Designing a minibinder against a bacterial PIN domain protein

The target, a bacterial PIN domain protein or one domain of it: MILIDSCGWLEFLADGPLAEDFAPYFKKPEEILTPAIVIYEVTKKIWQEQGKEKALLIAAQMQQTKIVPLDINLALGAAEVAIRYGLPMADAIIYATGSAFGCRVVTSDQHFKDLPGVIYFAK

The starting binder, a helical miniprotein of 79 residues: QSEIEKKLLELVEELEENGDPELGFPLFFTIMRFMRAVEKVKNSDDSASYNQSLRDRGKELTIELKKVKKRISAKLIIQ

Predicted starting complex, target first:
Amino acid sequence: MILIDSCGWLEFLADGPLAEDFAPYFKKPEEILTPAIVIYEVTKKIWQEQGKEKALLIAAQMQQTKIVPLDINLALGAAEVAIRYGLPMADAIIYATGSAFGCRVVTSDQHFKDLPGVIYFAK
Amino acid sequence: QSEIEKKLLELVEELEENGDPELGFPLFFTIMRFMRAVEKVKNSDDSASYNQSLRDRGKELTIELKKVKKRISAKLIIQ
Repeated sequence: MILIDSCGWLEFLADGPLAEDFAPYFKKPEEILTPAIVIYEVTKKIWQEQGKEKALLIAAQMQQTKIVPLDINLALGAAEVAIRYGLPMADAIIYATGSAFGCRVVTSDQHFKDLPGVIYFAK
Repeated sequence: QSEIEKKLLELVEELEENGDPELGFPLFFTIMRFMRAVEKVKNSDDSASYNQSLRDRGKELTIELKKVKKRISAKLIIQ
């Protein structure tokens, strides 16, 4: 199982410069772990740019992946990694969720660069 | 374009209703990326590089649609 960060979802959907790097990870939804906050970030971005209807369709498809809500244990783990690595709140929740489930985080966000368990694509 | 996207998305919905989410998910995202490629060609005065991307996304969409056709044919033969 792997965790695709919000920027990976958005890059793949937009067919952007890194879309081909992310494409292999979208083949099997049952092998994708998705923190609920990633659904929030993707839905908000698509809603702002392309409207509510398309955003909710994409969110519904994302729910075919393994969804992980933020619980107390993940929140505490997120606080720890935020302090340890200097991560913003959303990135800390994503990283802590990936760590708790033994998943690598696939991302183009520089905040994750050089962190253990990260597959990083440079923009 | 909107009409084509709508018809393709109806196929995704049918796949999910028939218990084939393993086909529906990749088809959905292939449709989204194909429609984005069409939009890029439509909105460009110099579309040469976008034409190659559109051809590539169209080939990928054809591959996914063939998988759907193959699954439907296999179900009819077994039943």

The site is mostly helical. The target offers a hydrophobic surface that includes Trp9, Phe12, Leu13, Leu57 and Ile58, alongside polar Gln61 and Gln64 and acidic Asp15 and Glu20. The binder lays its second helix on this surface, with polar contacts from its first and third helices.

All structures and effects here are computed, not measured, and each outcome comes from comparing one predicted interface with another. Every mutant is made by editing the best binder so far, called the parent sequence.

What happens with Phe28Gln, in the binder's second helix?

Prediction: The modelled interaction gets much weaker. Phe28 rests against target Leu57, Ile58 and Gln61, whereas the mutant cannot be placed reliably on the target. A polar amide is probably a poor substitute for a ring against those aliphatic side chains.

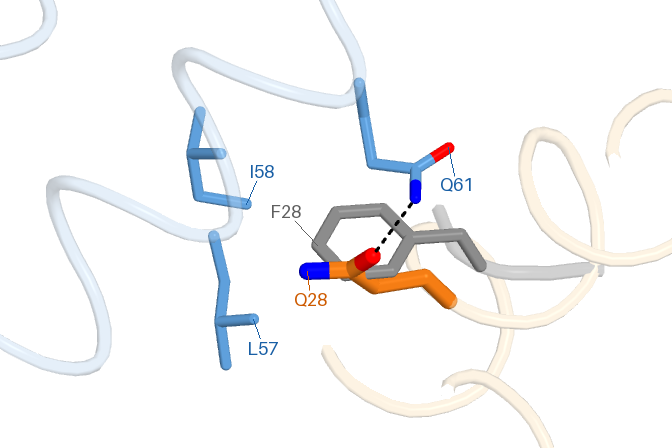
Phe28Gln, with the old side chain in gray, the new one in orange, and target Leu57, Ile58 and Gln61 in blue. Here and below, any dashes link polar atoms that lie close in one sampled model; the discussion ignores those that don't recur across predictions.

How does Glu22Arg/Arg36Phe, on the same helix, fare?

Prediction: The pair is expected to stabilize the complex, and this mutant becomes the parent sequence. Arg36 touched target Ala14, while Phe36 reaches target Leu13, Ile46, Gln50 and Ile58. Binder Phe29 and Met32 also shift onto target Ile58. Position 22 has no consistent partner before or after, so added hydrophobic packing is the likelier cause, though neither edit is tested alone.

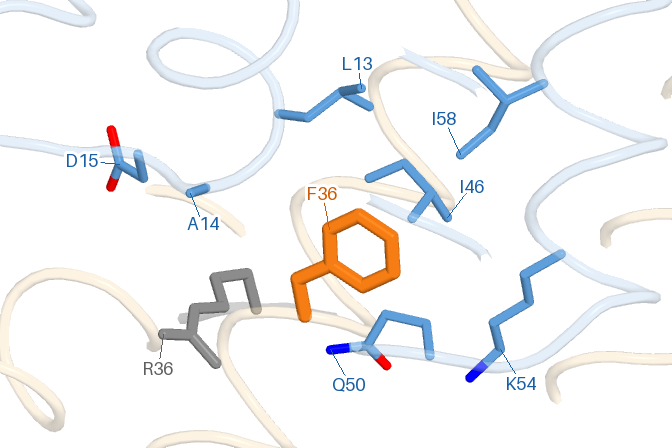
Arg36Phe among target Leu13, Ala14, Ile46, Gln50 and Ile58.

What about Glu13Ser/Asn51Met, in the first and third helices?

Prediction: These edits are predicted to destabilize the complex greatly. Neither original residue holds a steady contact, nor does Met51. Ser13 gains a hydrogen bond to target Glu53, but binder Ser53 and Arg57 both let go of target Asp15. Losing that polar anchor may outweigh the new contacts along the first helix.

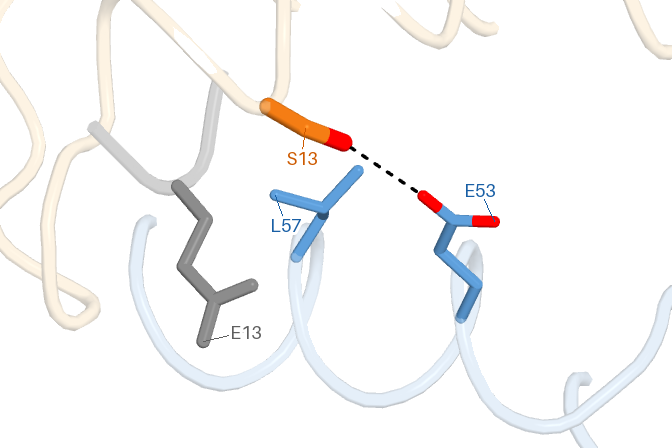
Glu13Ser near target Glu53 and Leu57, with the old binder laid onto the new pose.

What does Pro21Ile do at the start of the second helix?

Prediction: The modelled interaction gets stronger, and the edit is kept. Proline only grazed target Gln64, whereas isoleucine sits against target Pro29. Binder Arg22 moves up to target Lys28 despite their shared charge, and binder Phe25 trades target Gln61 for Phe26. The branched side chain plausibly extends the nonpolar interface.

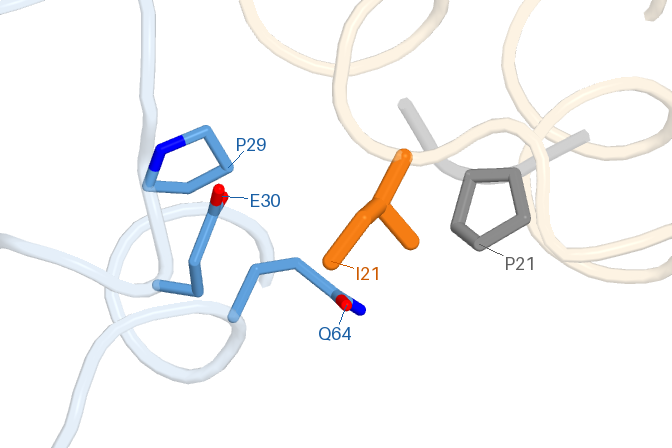
Pro21Ile beside target Pro29, Glu30 and Gln64.

And Glu39Gln, toward the other end of that helix?

Prediction: Computed stability is essentially unchanged, so the parent sequence stays. Acid and amide alike just brush target Gln50, which suggests that the charge matters little here.

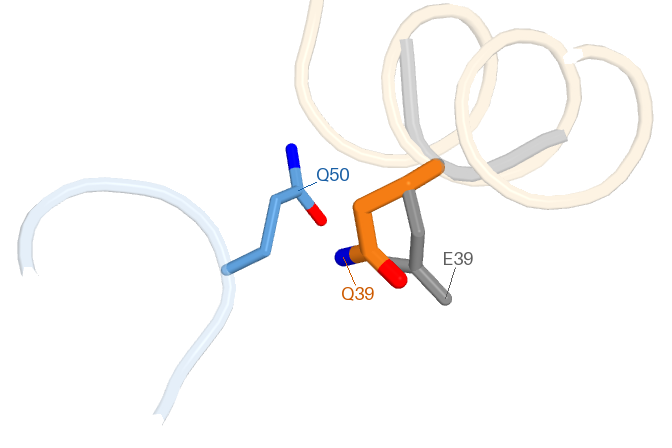
Glu39Gln beside target Gln50.

Where does Phe28Ala/Glu39Ser leave the complex?

Prediction: It is far less stable in the model. Ala28 still meets target Gln61 but cannot reach Leu57 or Ile58. Ser39 forms a hydrogen bond to target Gln50, and binder Leu9 and Met32 settle onto target Leu57, yet these gains apparently cannot replace the ring.

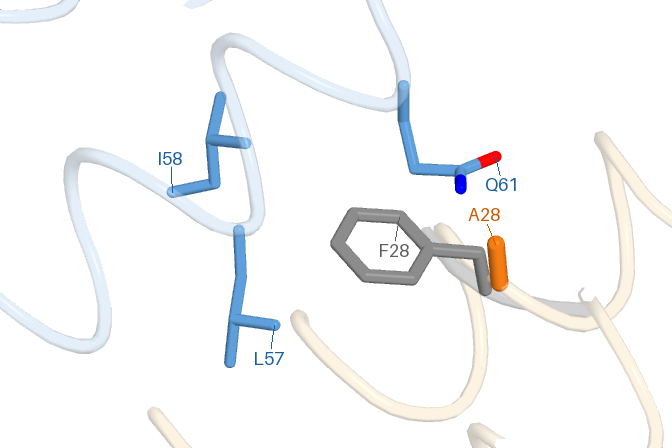
Phe28Ala with target Leu57, Ile58 and Gln61.

What should we expect from Glu16Asp/Phe28Tyr, across the first and second helices?

Prediction: The modelled interaction weakens sharply. Asp16 retains the hydrogen bond to target Gln61, and Tyr28 has the same partners as phenylalanine, so the local contacts do not explain the result. Elsewhere, binder Met35 leaves target Lys54, and binder Glu60 nears the like-charged target Glu20. Burying a hydroxyl or shortening the acid could each carry a cost.

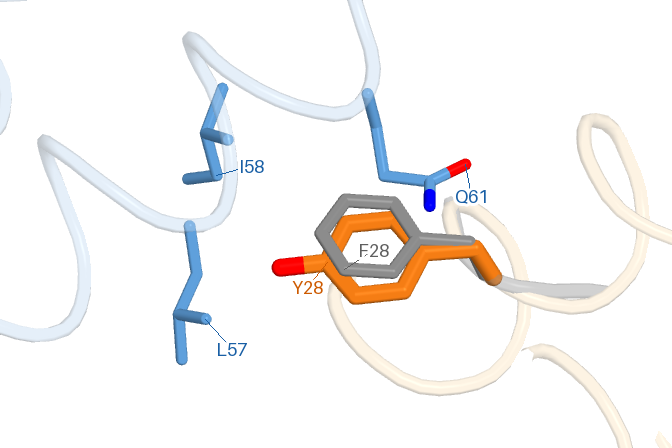
Phe28Tyr with target Leu57, Ile58 and Gln61.

What follows from Phe28Lys?

Prediction: Lysine is predicted to destabilize the complex severely. The ring's packing against target Leu57, Ile58 and Gln61 gives way to an uncertain binding arrangement. A flexible, charged side chain seems ill suited to this largely nonpolar patch.

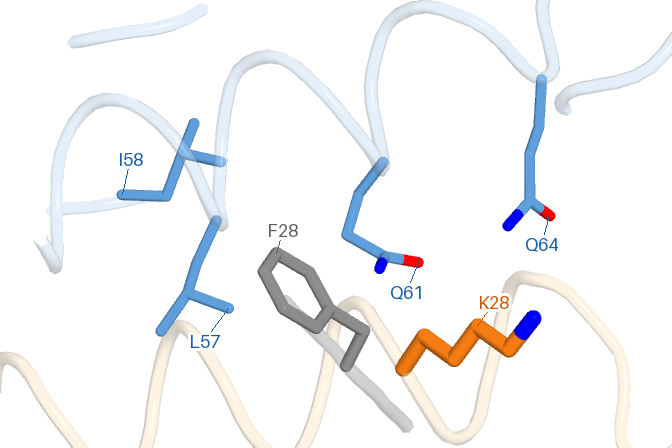
Phe28Lys with target Leu57, Ile58, Gln61 and Gln64.

How does Leu9Tyr/Phe28Leu compare with the parent sequence?

Prediction: Its computed interaction is much weaker. In the first helix, Tyr9 leans on target Leu57, which Leu9 hardly reached. Leu28, however, keeps only target Gln61, and binder Ile21 loses target Pro29. Hydrophobicity alone may be insufficient at position 28, though the tyrosine could share the blame.

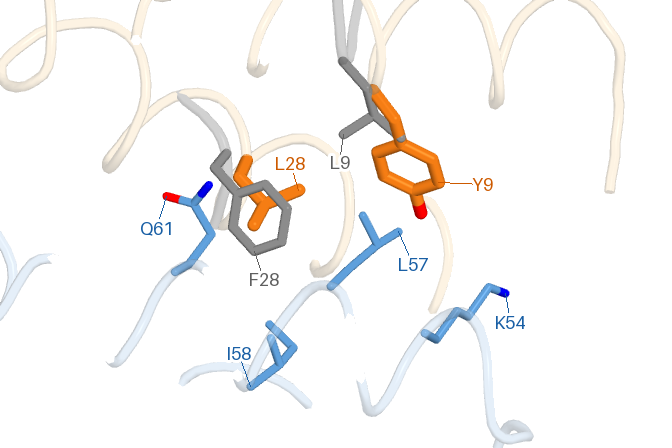
Leu9Tyr/Phe28Leu with target Lys54, Leu57, Ile58 and Gln61.

What if the pairing is Phe28Leu/Arg57Lys?

Prediction: A large destabilization is computed. In the parent sequence, Phe28 covers its hydrophobic patch and Arg57, in the third helix, forms a salt bridge with target Asp15. The mutant has no trustworthy placement from which to read contacts. Both Leu28 mutants fare badly, which casts suspicion on leucine without clearing lysine.

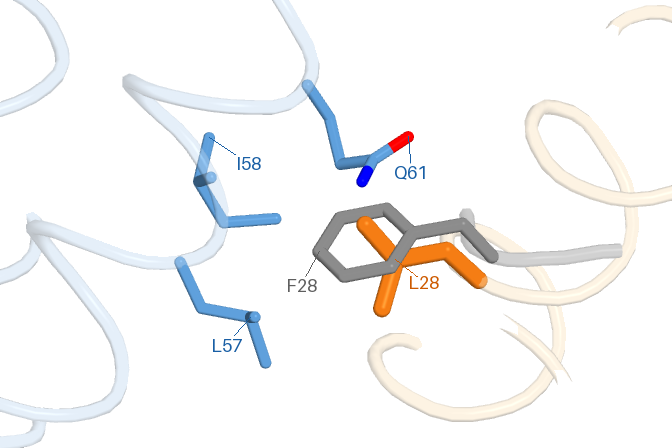
Phe28Leu with target Leu57, Ile58 and Gln61.

Which way does Glu16Tyr/Phe36Tyr move things?

Prediction: The modelled interaction gets weaker. Tyr16 preserves the hydrogen bond to target Gln61 and adds packing there and on Gln64. Tyr36 lies against target Ala14 and Gln50, giving up Leu13, Ile46, Lys54 and Ile58. Its hydroxyl may steer the ring away from those mostly nonpolar neighbours.

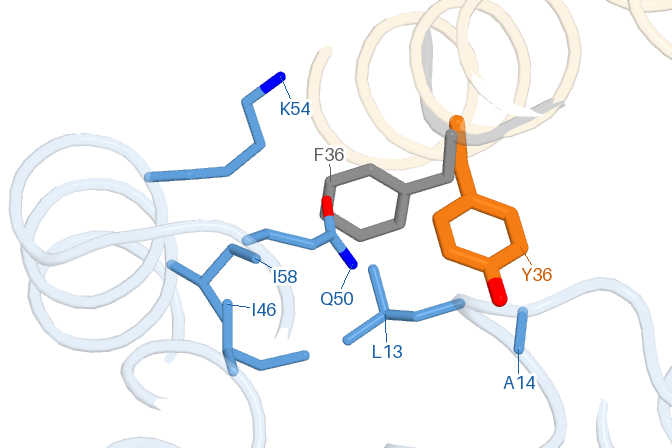
Phe36Tyr among target Leu13, Ala14, Ile46, Gln50, Lys54 and Ile58.

What comes of Glu5Ala/Val12Phe, both in the first helix?

Prediction: Together they are expected to destabilize the complex markedly. Ala5 cannot make the salt bridge that Glu5 had with target Lys54. Phe12 presses on target Gln61, which valine only skimmed, while binder Arg22 and Phe25 lose target Lys28 and Ile32, respectively. The missing charge pair, crowding by the ring, or both may be responsible.

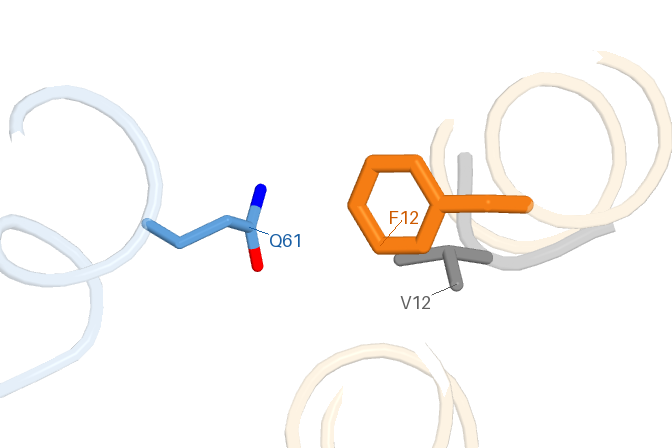
Val12Phe beside target Gln61.

How about Phe29Leu, in the middle of the second helix?

Prediction: The interaction becomes far weaker in the model. Phe29 nestles among target Trp9, Phe12, Leu13 and Gln61, and with leucine no dependable binding mode emerges. This aromatic corner probably needs the size and flat face of a ring.

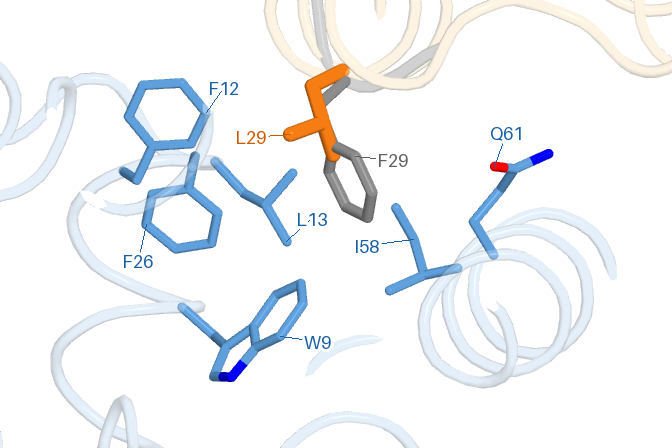
Phe29Leu among target Trp9, Phe12, Leu13 and Gln61.

What is the effect of Glu16Ala/Met32Ala?

Prediction: Computed stability falls steeply. Ala16 loses the hydrogen bond to target Gln61. In the second helix, Met32 lay against target Ile58, whereas Ala32 scarcely reaches target Leu13. Binder Phe25, Phe29 and Met35 also shed contacts, so either trimmed side chain may have helped to seat the helix.

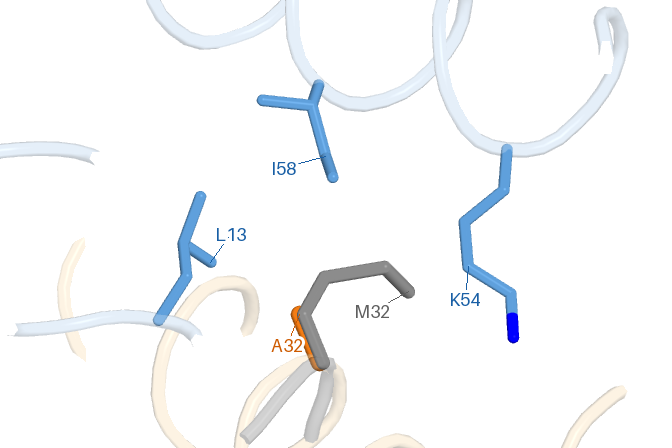
Met32Ala with target Leu13, Lys54 and Ile58.

What happens with Gln1Met/Lys40Arg, at the binder's N-terminus and late in its second helix?

Prediction: The edits are predicted to stabilize the complex, and both enter the parent sequence. Gln1 had no lasting contact, while Met1 finds target Leu57. Arg40, like the lysine, donates a hydrogen bond to the backbone of target Ala14. The gain could reflect the new nonpolar contact or better hydrogen-bond geometry.

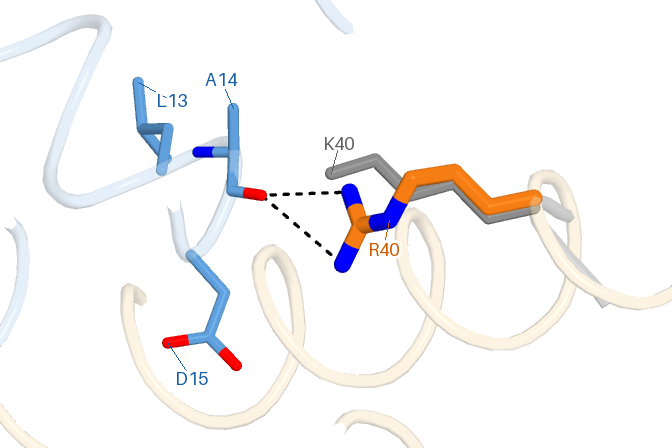
Lys40Arg near target Leu13, Ala14 and Asp15.

How does Glu39Gln behave in this parent sequence?

Prediction: The modelled interaction holds about level, and the edit is not kept. Either side chain again makes only glancing contact with target Gln50, as befits a position on the rim.

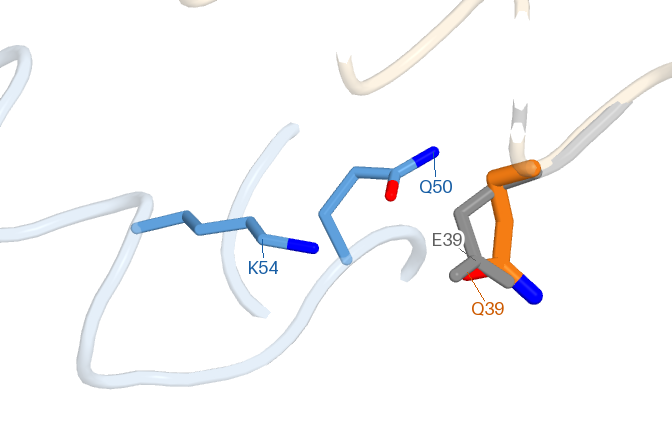
Glu39Gln near target Gln50 and Lys54.

What does Phe36Met/Arg57Tyr do?

Prediction: It is expected to destabilize the complex substantially. Met36 holds target Leu13 and Gln50 but loses Ile46 and Ile58. Tyr57 offers a hydrogen bond to target Asp15 in place of arginine's salt bridges with target Asp15 and Glu20. Binder Met1 also leaves target Leu57. Both edits plausibly contribute, despite extra packing by binder Met32.

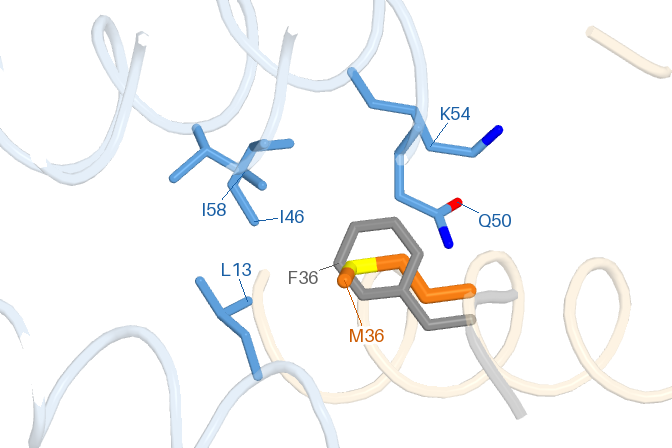
Phe36Met among target Leu13, Ile46, Gln50, Lys54 and Ile58.

The best design carries Gln1Met/Pro21Ile/Glu22Arg/Arg36Phe/Lys40Arg. Its interface is confidently modelled, and its predicted interaction is much stronger than that of the starting binder.

Its sequence: MSEIEKKLLELVEELEENGDIRLGFPLFFTIMRFMFAVERVKNSDDSASYNQSLRDRGKELTIELKKVKKRISAKLIIQ

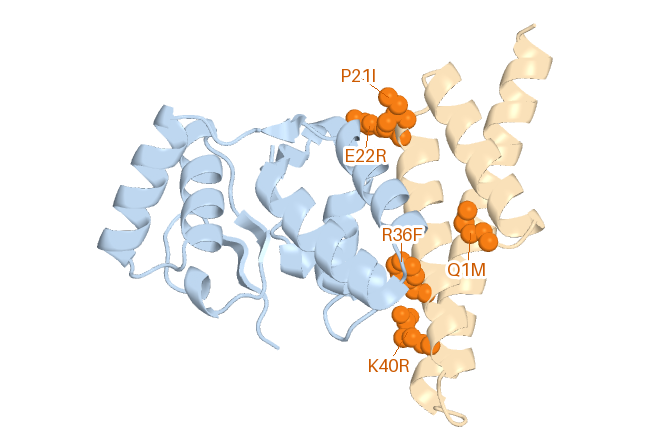
The final complex, with the target in pale blue, the binder in pale orange, and side chains that differ from the start as orange spheres.

So what does this target want from a binder? The predictions favor a helix with an aromatic face: Phe28 against target Leu57 and Ile58, Phe29 against target Trp9, Phe12 and Leu13, and Phe36 against target Leu13, Ile46 and Ile58. Single edits support phenylalanine at positions 28 and 29, while the case at 36 rests on paired edits. Binder Phe25, never varied, and Met32 fill out this face, and nonpolar Ile21 and perhaps Met1 extend it.

Around that core, the predictions favor keeping polar partners, though none is tested alone: binder Glu16 for target Gln61, binder Arg33, Ser53 and Arg57 for the target's acidic Asp15 region, and binder Arg40 for the backbone of target Ala14. Binder position 39 accepts either glutamate or glutamine. The changes to avoid are polar, charged or smaller replacements for the central rings, probably tyrosine at 28 or 36 as well, and new rim contacts that come at the expense of the hold on target Asp15.